The target was a thioredoxin family protein from Bacteroidota: MVSAKKVIAVRGMTYTEYRQVLDELFAHHKTTGDNHSEAMLHYTKMNIARMRRLDKTIKMLPETEEAIKAVDRPLRWITLTEGWCGDAAQIIPILEKMAALNPEISHELILRDEHPDIMDQFLTNGARAIPLTIILDAETDQVLGHWGPRPAVAQHLVMAAKAEASAATVAEDRKAIMDVAKFEAQKWYTKDKGRAVQEEFVAVLQAALTHKVSY

The starting binder was this nanobody, numbered sequentially along its chain: QVQLVESGGGLVQAGDSLTLSCAASGRTSSLFSMGWFRQHPGKEREFVASIYSFGSTTYYADSVKGRFTISRDDVKNMVYLQMNSLKPEDTAVYYCAARDYPGDPYDPSSYDYWGQGTQVTVSS

This is the structural model for those sequences.
Amino acid sequence: MVSAKKVIAVRGMTYTEYRQVLDELFAHHKTTGDNHSEAMLHYTKMNIARMRRLDKTIKMLPETEEAIKAVDRPLRWITLTEGWCGDAAQIIPILEKMAALNPEISHELILRDEHPDIMDQFLTNGARAIPLTIILDAETDQVLGHWGPRPAVAQHLVMAAKAEASAATVAEDRKAIMDVAKFEAQKWYTKDKGRAVQEEFVAVLQAALTHKVSY
Amino acid sequence: QVQLVESGGGLVQAGDSLTLSCAASGRTSSLFSMGWFRQHPGKEREFVASIYSFGSTTYYADSVKGRFTISRDDVKNMVYLQMNSLKPEDTAVYYCAARDYPGDPYDPSSYDYWGQGTQVTVSS
Repeated sequence: MVSAKKVIAVRGMTYTEYRQVLDELFAHHKTTGDNHSEAMLHYTKMNIARMRRLDKTIKMLPETEEAIKAVDRPLRWITLTEGWCGDAAQIIPILEKMAALNPEISHELILRDEHPDIMDQFLTNGARAIPLTIILDAETDQVLGHWGPRPAVAQHLVMAAKAEASAATVAEDRKAIMDVAKFEAQKWYTKDKGRAVQEEFVAVLQAALTHKVSY
Repeated sequence: QVQLVESGGGLVQAGDSLTLSCAASGRTSSLFSMGWFRQHPGKEREFVASIYSFGSTTYYADSVKGRFTISRDDVKNMVYLQMNSLKPEDTAVYYCAARDYPGDPYDPSSYDYWGQGTQVTVSS
């Protein structure tokens, strides 16, 4: 197999920097990206609260701790996000806590709308879906794998809603259908307590570390 | 410590454009944000623009929105202020400023490091 070397050399924010930037933007009636509408600010406010809660409450599964601590090479995880994205708010604090288990791993955040050249390399069914986490070799910046935008249960909820919305003829009905799915996904995240995020990301990480360029 | 050195000031006519540059040196990897302030004769320093150190999110004073653009070059540790459609009221000493910590991007007291300033004079 000929190596298709994708290299991502961008520098991102630490989680602390991302949270500080988002808090500061919101204090000045802004969010990330160019759209500062009341709807986007509302989502951003909810997401700040979600991330604050997760920072305090999320627990690592024993299997997660074992798998992450076993990583014996330097890795960079880069997550594409925006402050208004509800799935990102539920996922990022979990990934951050996972990365913090191993000093060989760094986790950085970049904004989707500032990096279309990176986002467009990792489309989901042709869409710029976030969050999206890229696993990189820290020494070469070579892409080893990626995961996102959502754990399977949440992704199914959203995809089922998109199918239903595509059959609706009125834009207001399509929006209502998607809004319900977003609320249901958020309820599911709270109920799941971060288990699916941890299990799925560990599986992707382990596959990325064992899947090498052909000899 | 961080040292900031401005350049690019000068005398121009109304309607002209000018680019200010700010070279940052020292422990620049710890910077949270960099920006520009200006001081009119006999007045306090006022905010012009700022940019976060790890993205392209920016703030602008209302008086310069649409005319000025702040940008940065991470490789060179440079921050730029592109000033278009200059007006006589833009005449001031322009200061580059940087801060290590979150705060209020509009407030000079949030900024830890300051350059010496560069004069911009816009004649009518």

Every structure and every change in binding you'll hear about was predicted by a computational model, and none was measured.

The first step was the binder swap D104R, and with it the predicted affinity for the target fell sharply. D104, in CDR3, had hydrogen-bonded to the target's H28. Arginine is longer and oppositely charged, so it may have suited that histidine poorly, but the model couldn't place the variant reliably enough to tell us. The starting design remained the baseline.

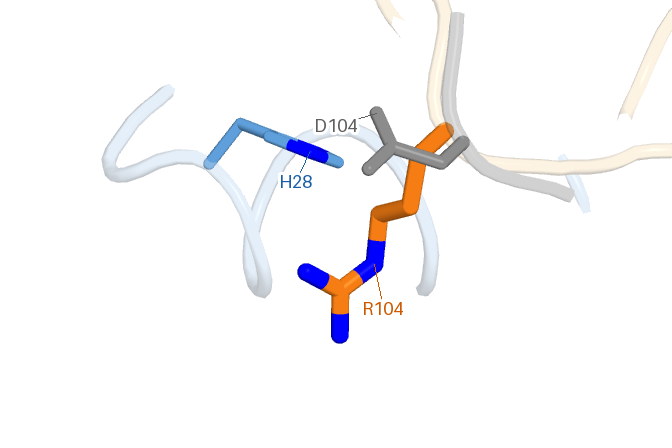
D104R is overlaid on the earlier pose near H28, with the old side chain gray, the new one orange and the target blue. Dashes in these pictures mark polar contacts in a single prediction; a bond that most other predictions lack is treated as absent in the text.

In simulations of the complex, the Y59R/Y106W variant was predicted to bind far less favorably than the baseline. Y59 in CDR2 had rested against the target's L25, H28 and K30, and Y106 in CDR3 against the same histidine. No dependable pose emerged. Disturbing the aromatic packing around H28 was a plausible cause, though we couldn't blame either swap alone.

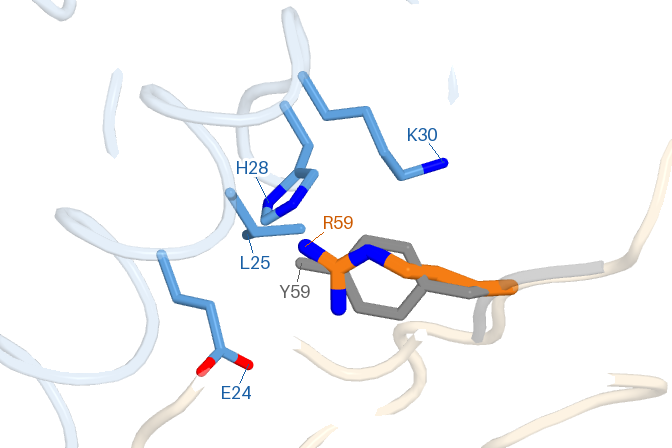
Y59R is overlaid on the earlier pose beside target E24, L25, H28 and K30.

Per the model, binding after G55K/S56K/T57W moved steeply downward. In this stretch of CDR2, G55 had grazed the target's E114, S56 had hydrogen-bonded to it, and T57 had touched the target's L25. You might expect lysines to suit a glutamate, but the binder's placement became uncertain, perhaps because so much added bulk crowded the loop.

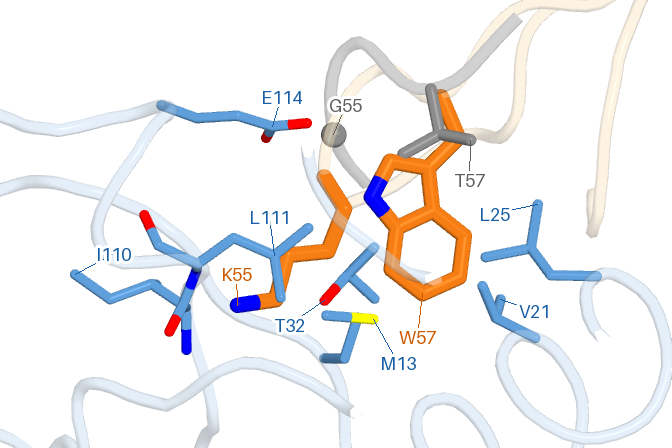
T57W and G55K are overlaid on the earlier pose among target residues including M13, L25, L111 and E114.

With T57I, the predicted affinity rose substantially. Isoleucine kept threonine's contact with the target's L25 and also reached its L111. Both side chains branch close to the backbone, but isoleucine is wholly nonpolar, which probably suited those leucines. The modelled gain came even though the binder's S56 lost its side-chain hydrogen bond to target E114. This became the baseline.

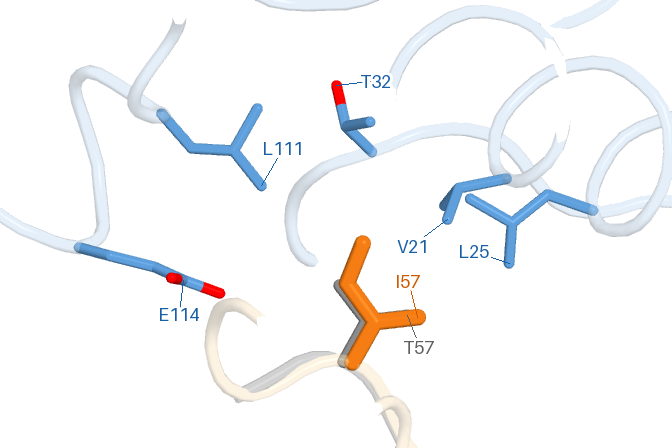
T57I is shown with target V21, L25, T32, L111 and E114.

In simulations, Y52F/G55T/D100L was predicted to bind more favorably than that baseline. In CDR2, F52 gave up tyrosine's hydrogen bond to target E24, while its packing extended from the target's V21 and E24 to L25. T55 settled against target M13 and L111, where glycine had only brushed E114. Position 100, in CDR3, made no lasting contact either way. Added nonpolar packing seemed the likeliest explanation, although no swap was isolated, and all three were carried forward.

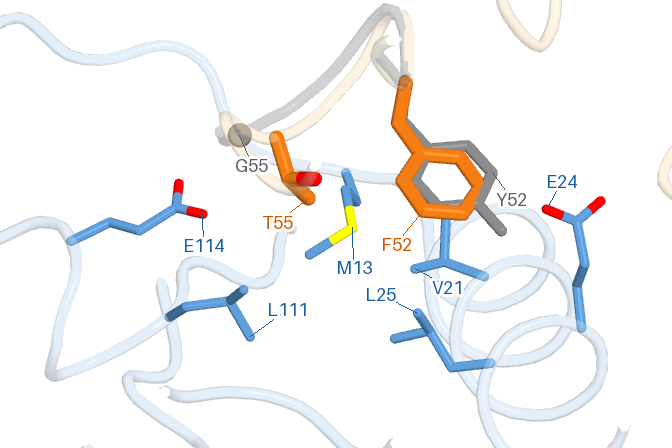
Y52F and G55T are shown with target M13, V21, E24, L25, L111 and E114.

After S56N/Y101K, modelled binding moved upward. N56 preserved the backbone hydrogen bond to the target's E114 and also packed against that residue, while position 101 in CDR3 had no stable contact before or after. The snugger fit may have helped, or perhaps lysine's charge complemented this acidic region from a distance. Both swaps joined the baseline.

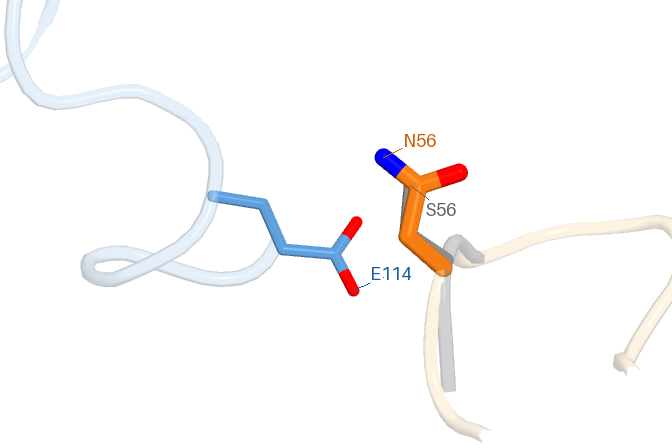
S56N is shown beside target E114.

With F32A/N56H/Y59I, the expected affinity dropped a long way. F32 in CDR1 had covered the target's Q20 and V21, N56 had held its E114, and Y59 by now hydrogen-bonded to its E24 as well as packing nearby. The model found no convincing arrangement for the variant. Removing both aromatic rings could have stripped away too much support, and the histidine's share was unknown.

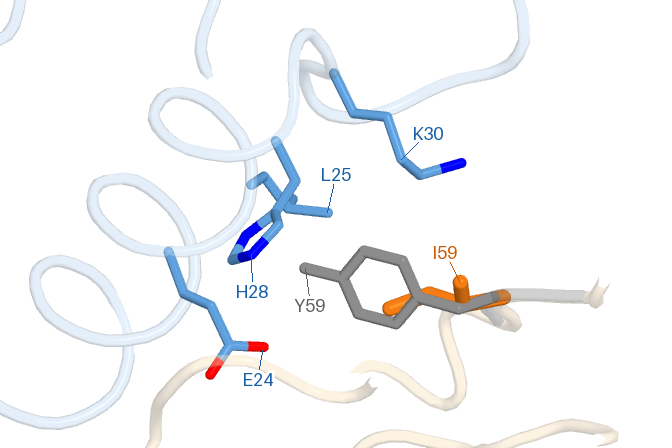
Y59I is overlaid on the earlier pose beside target E24, L25, H28 and K30.

In the simulated complex, N56T was predicted to bind about as favorably as the baseline. Threonine retained the backbone hydrogen bond and the packing with target E114, and added a side-chain hydrogen bond. That extra bond brought no evident benefit, so either small polar residue apparently served. The baseline kept asparagine.

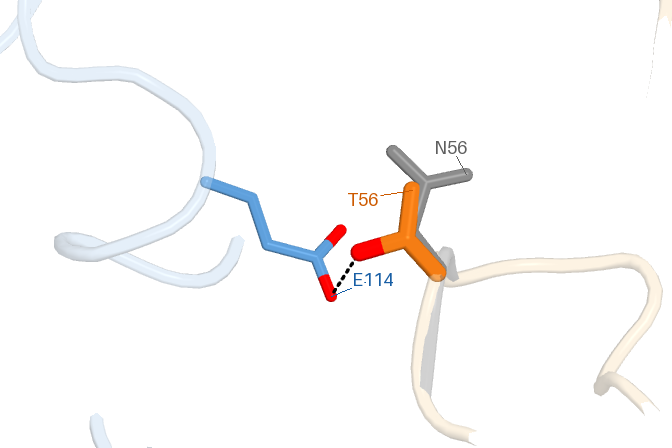
N56T is shown beside target E114.

According to the model, F54Y/P102I/Y106S moved binding downward. In CDR2, Y54 still lay against the target's M13 and E17 and gained a hydrogen bond to E17. In CDR3, I102 touched target D23 and E24 where proline had touched Q20, and S106 lost tyrosine's hold on target H28. Losing that ring, or proline's rigidity, may have outweighed the new bond.

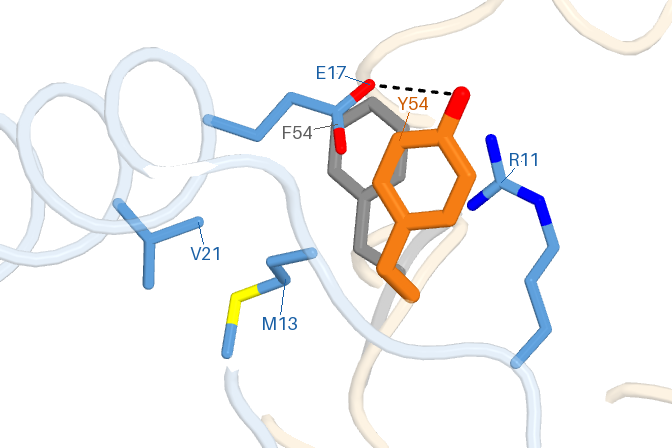
F54Y is shown with target R11, M13, E17 and V21.

With N56E/I57F/G103H, the computed affinity fell heavily. E56 kept its contacts with target E114 but put negative charge beside negative charge. F57 touched the target's L25 and K30, giving up T32 and L111. Nearby, the binder's T58 lost its backbone hydrogen bond to that K30, and its Y59 came off that L25. H103, in CDR3, kept glycine's backbone bond to target E24. Repulsion and a crowded CDR2 were therefore both reasonable suspects.

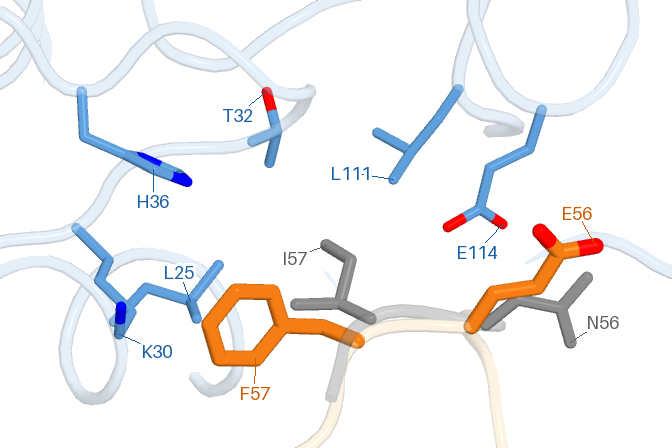
I57F and N56E are shown with target residues including L25, K30, T32, L111 and E114.

In simulations of the next step, R99Y had less favorable computed binding than the baseline. R99, in CDR3, had formed a salt bridge with the target's E24. Tyrosine hydrogen-bonded to that glutamate and leaned against it, but a neutral partner apparently couldn't replace the positive charge.

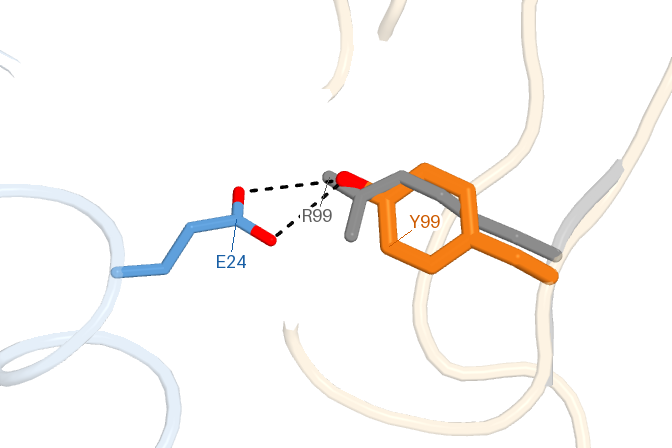
R99Y is shown beside target E24.

Per the model, binding after F54Y/R99L/D104A moved far downward. F54 had sat against target M13 and E17, and the variant gave no trustworthy pose for comparison. Leucine couldn't make R99's salt bridge to target E24, nor alanine D104's hydrogen bond to target H28. Those losses fitted the earlier single swaps at 99 and 104, although F54Y was never tested alone.

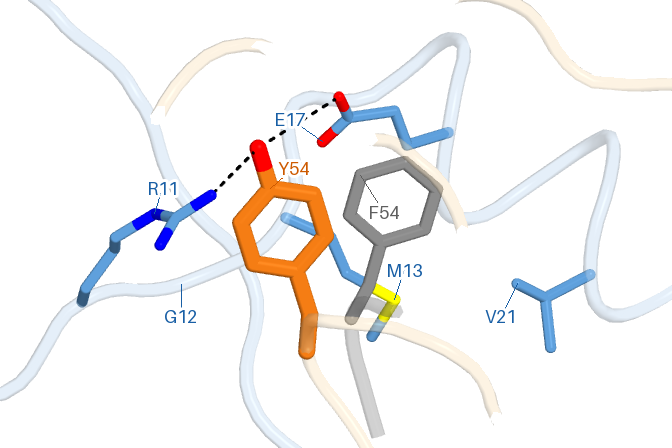
F54Y is overlaid on the earlier pose near target R11, G12, M13, E17 and V21.

With F32I, the predicted affinity declined. Phenylalanine had spanned the target's Q20 and V21, whereas isoleucine reached only Q20. Being nonpolar seemed insufficient here, and the ring's reach probably mattered.

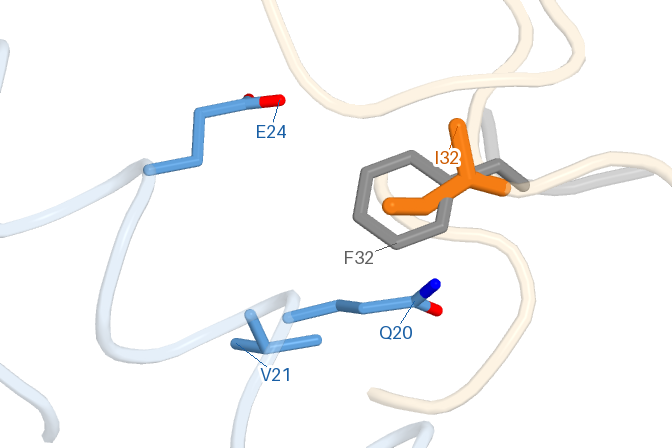
F32I is shown with target Q20, V21 and E24.

From the simulations, the F52Y/N56S/I57T variant was expected to bind less favorably than the baseline. These swaps restored the starting residues. Y52 regained its hydrogen bond to target E24 and the binder's P105 packed there too, but its Y59 stopped bonding to that glutamate. S56 kept only the backbone bond to target E114, and T57 let go of target T32 and L111. The lost packing likely mattered, as T57I alone had suggested.

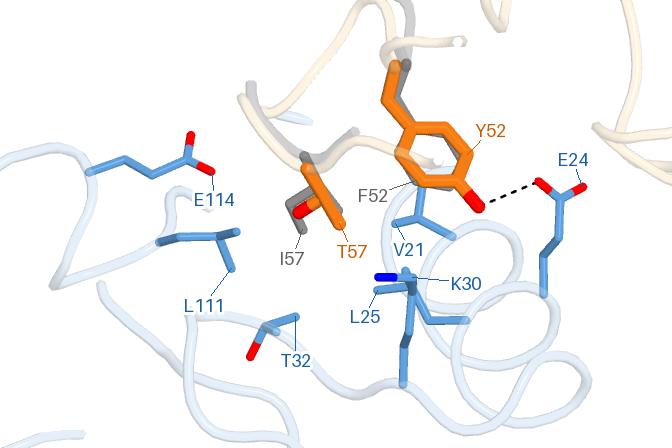
F52Y and I57T are shown with target residues including V21, E24, L25, T32 and L111.

After N56G, modelled binding moved sharply downward. Asparagine had packed against target E114 and made a backbone hydrogen bond to it, while glycine held no consistent contact. Notice that even the backbone bond went, which suggested that a side chain here helped keep the loop in shape.

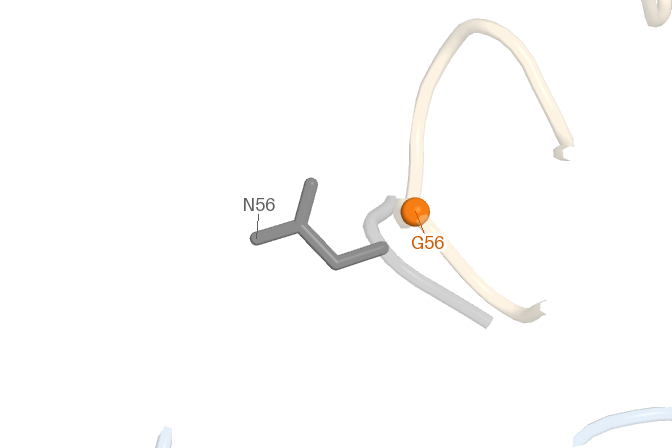
N56G is shown with the old binder overlaid on the new pose and no target residue close enough to draw.

So the best design carried Y52F/G55T/S56N/T57I/D100L/Y101K. It was predicted to bind far better than the start, with a confidently modelled interface, and this was its sequence: QVQLVESGGGLVQAGDSLTLSCAASGRTSSLFSMGWFRQHPGKEREFVASIFSFTNITYYADSVKGRFTISRDDVKNMVYLQMNSLKPEDTAVYYCAARLKPGDPYDPSSYDYWGQGTQVTVSS

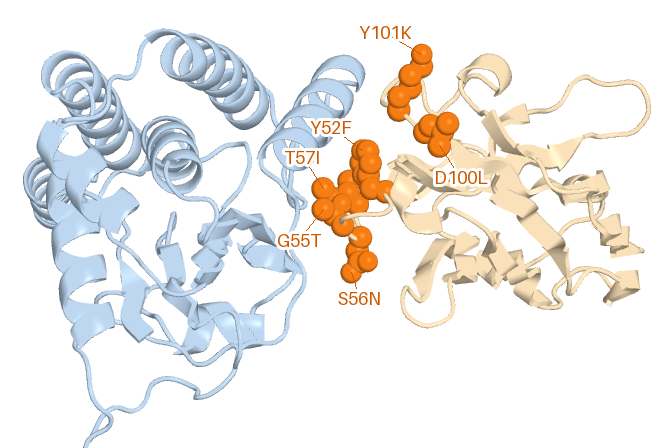
The whole final complex is shown with the target pale blue, the binder pale orange and the changed side chains as orange spheres.

What, then, did this target want? The predictions favored nonpolar packing from CDR2 across the target's M13, V21, L25 and L111, with phenylalanines at binder positions 52 and 54, threonine at 55 and, on the clearest evidence, isoleucine at 57. They favored a small polar residue at 56, asparagine or threonine, facing target E114. They also favored keeping F32's ring over target Q20 and V21, R99's positive charge at target E24, and the binder's Y59, D104 and Y106 around target H28, although those tyrosines were changed only alongside other residues.

By these predictions, the swaps to avoid were glycine at 56, arginine at 104, tyrosine at 99 and isoleucine at 32. Less directly, the combined swaps argued against negative charge at 56 and large rings at 57. And an added hydrogen bond never guaranteed better predicted binding.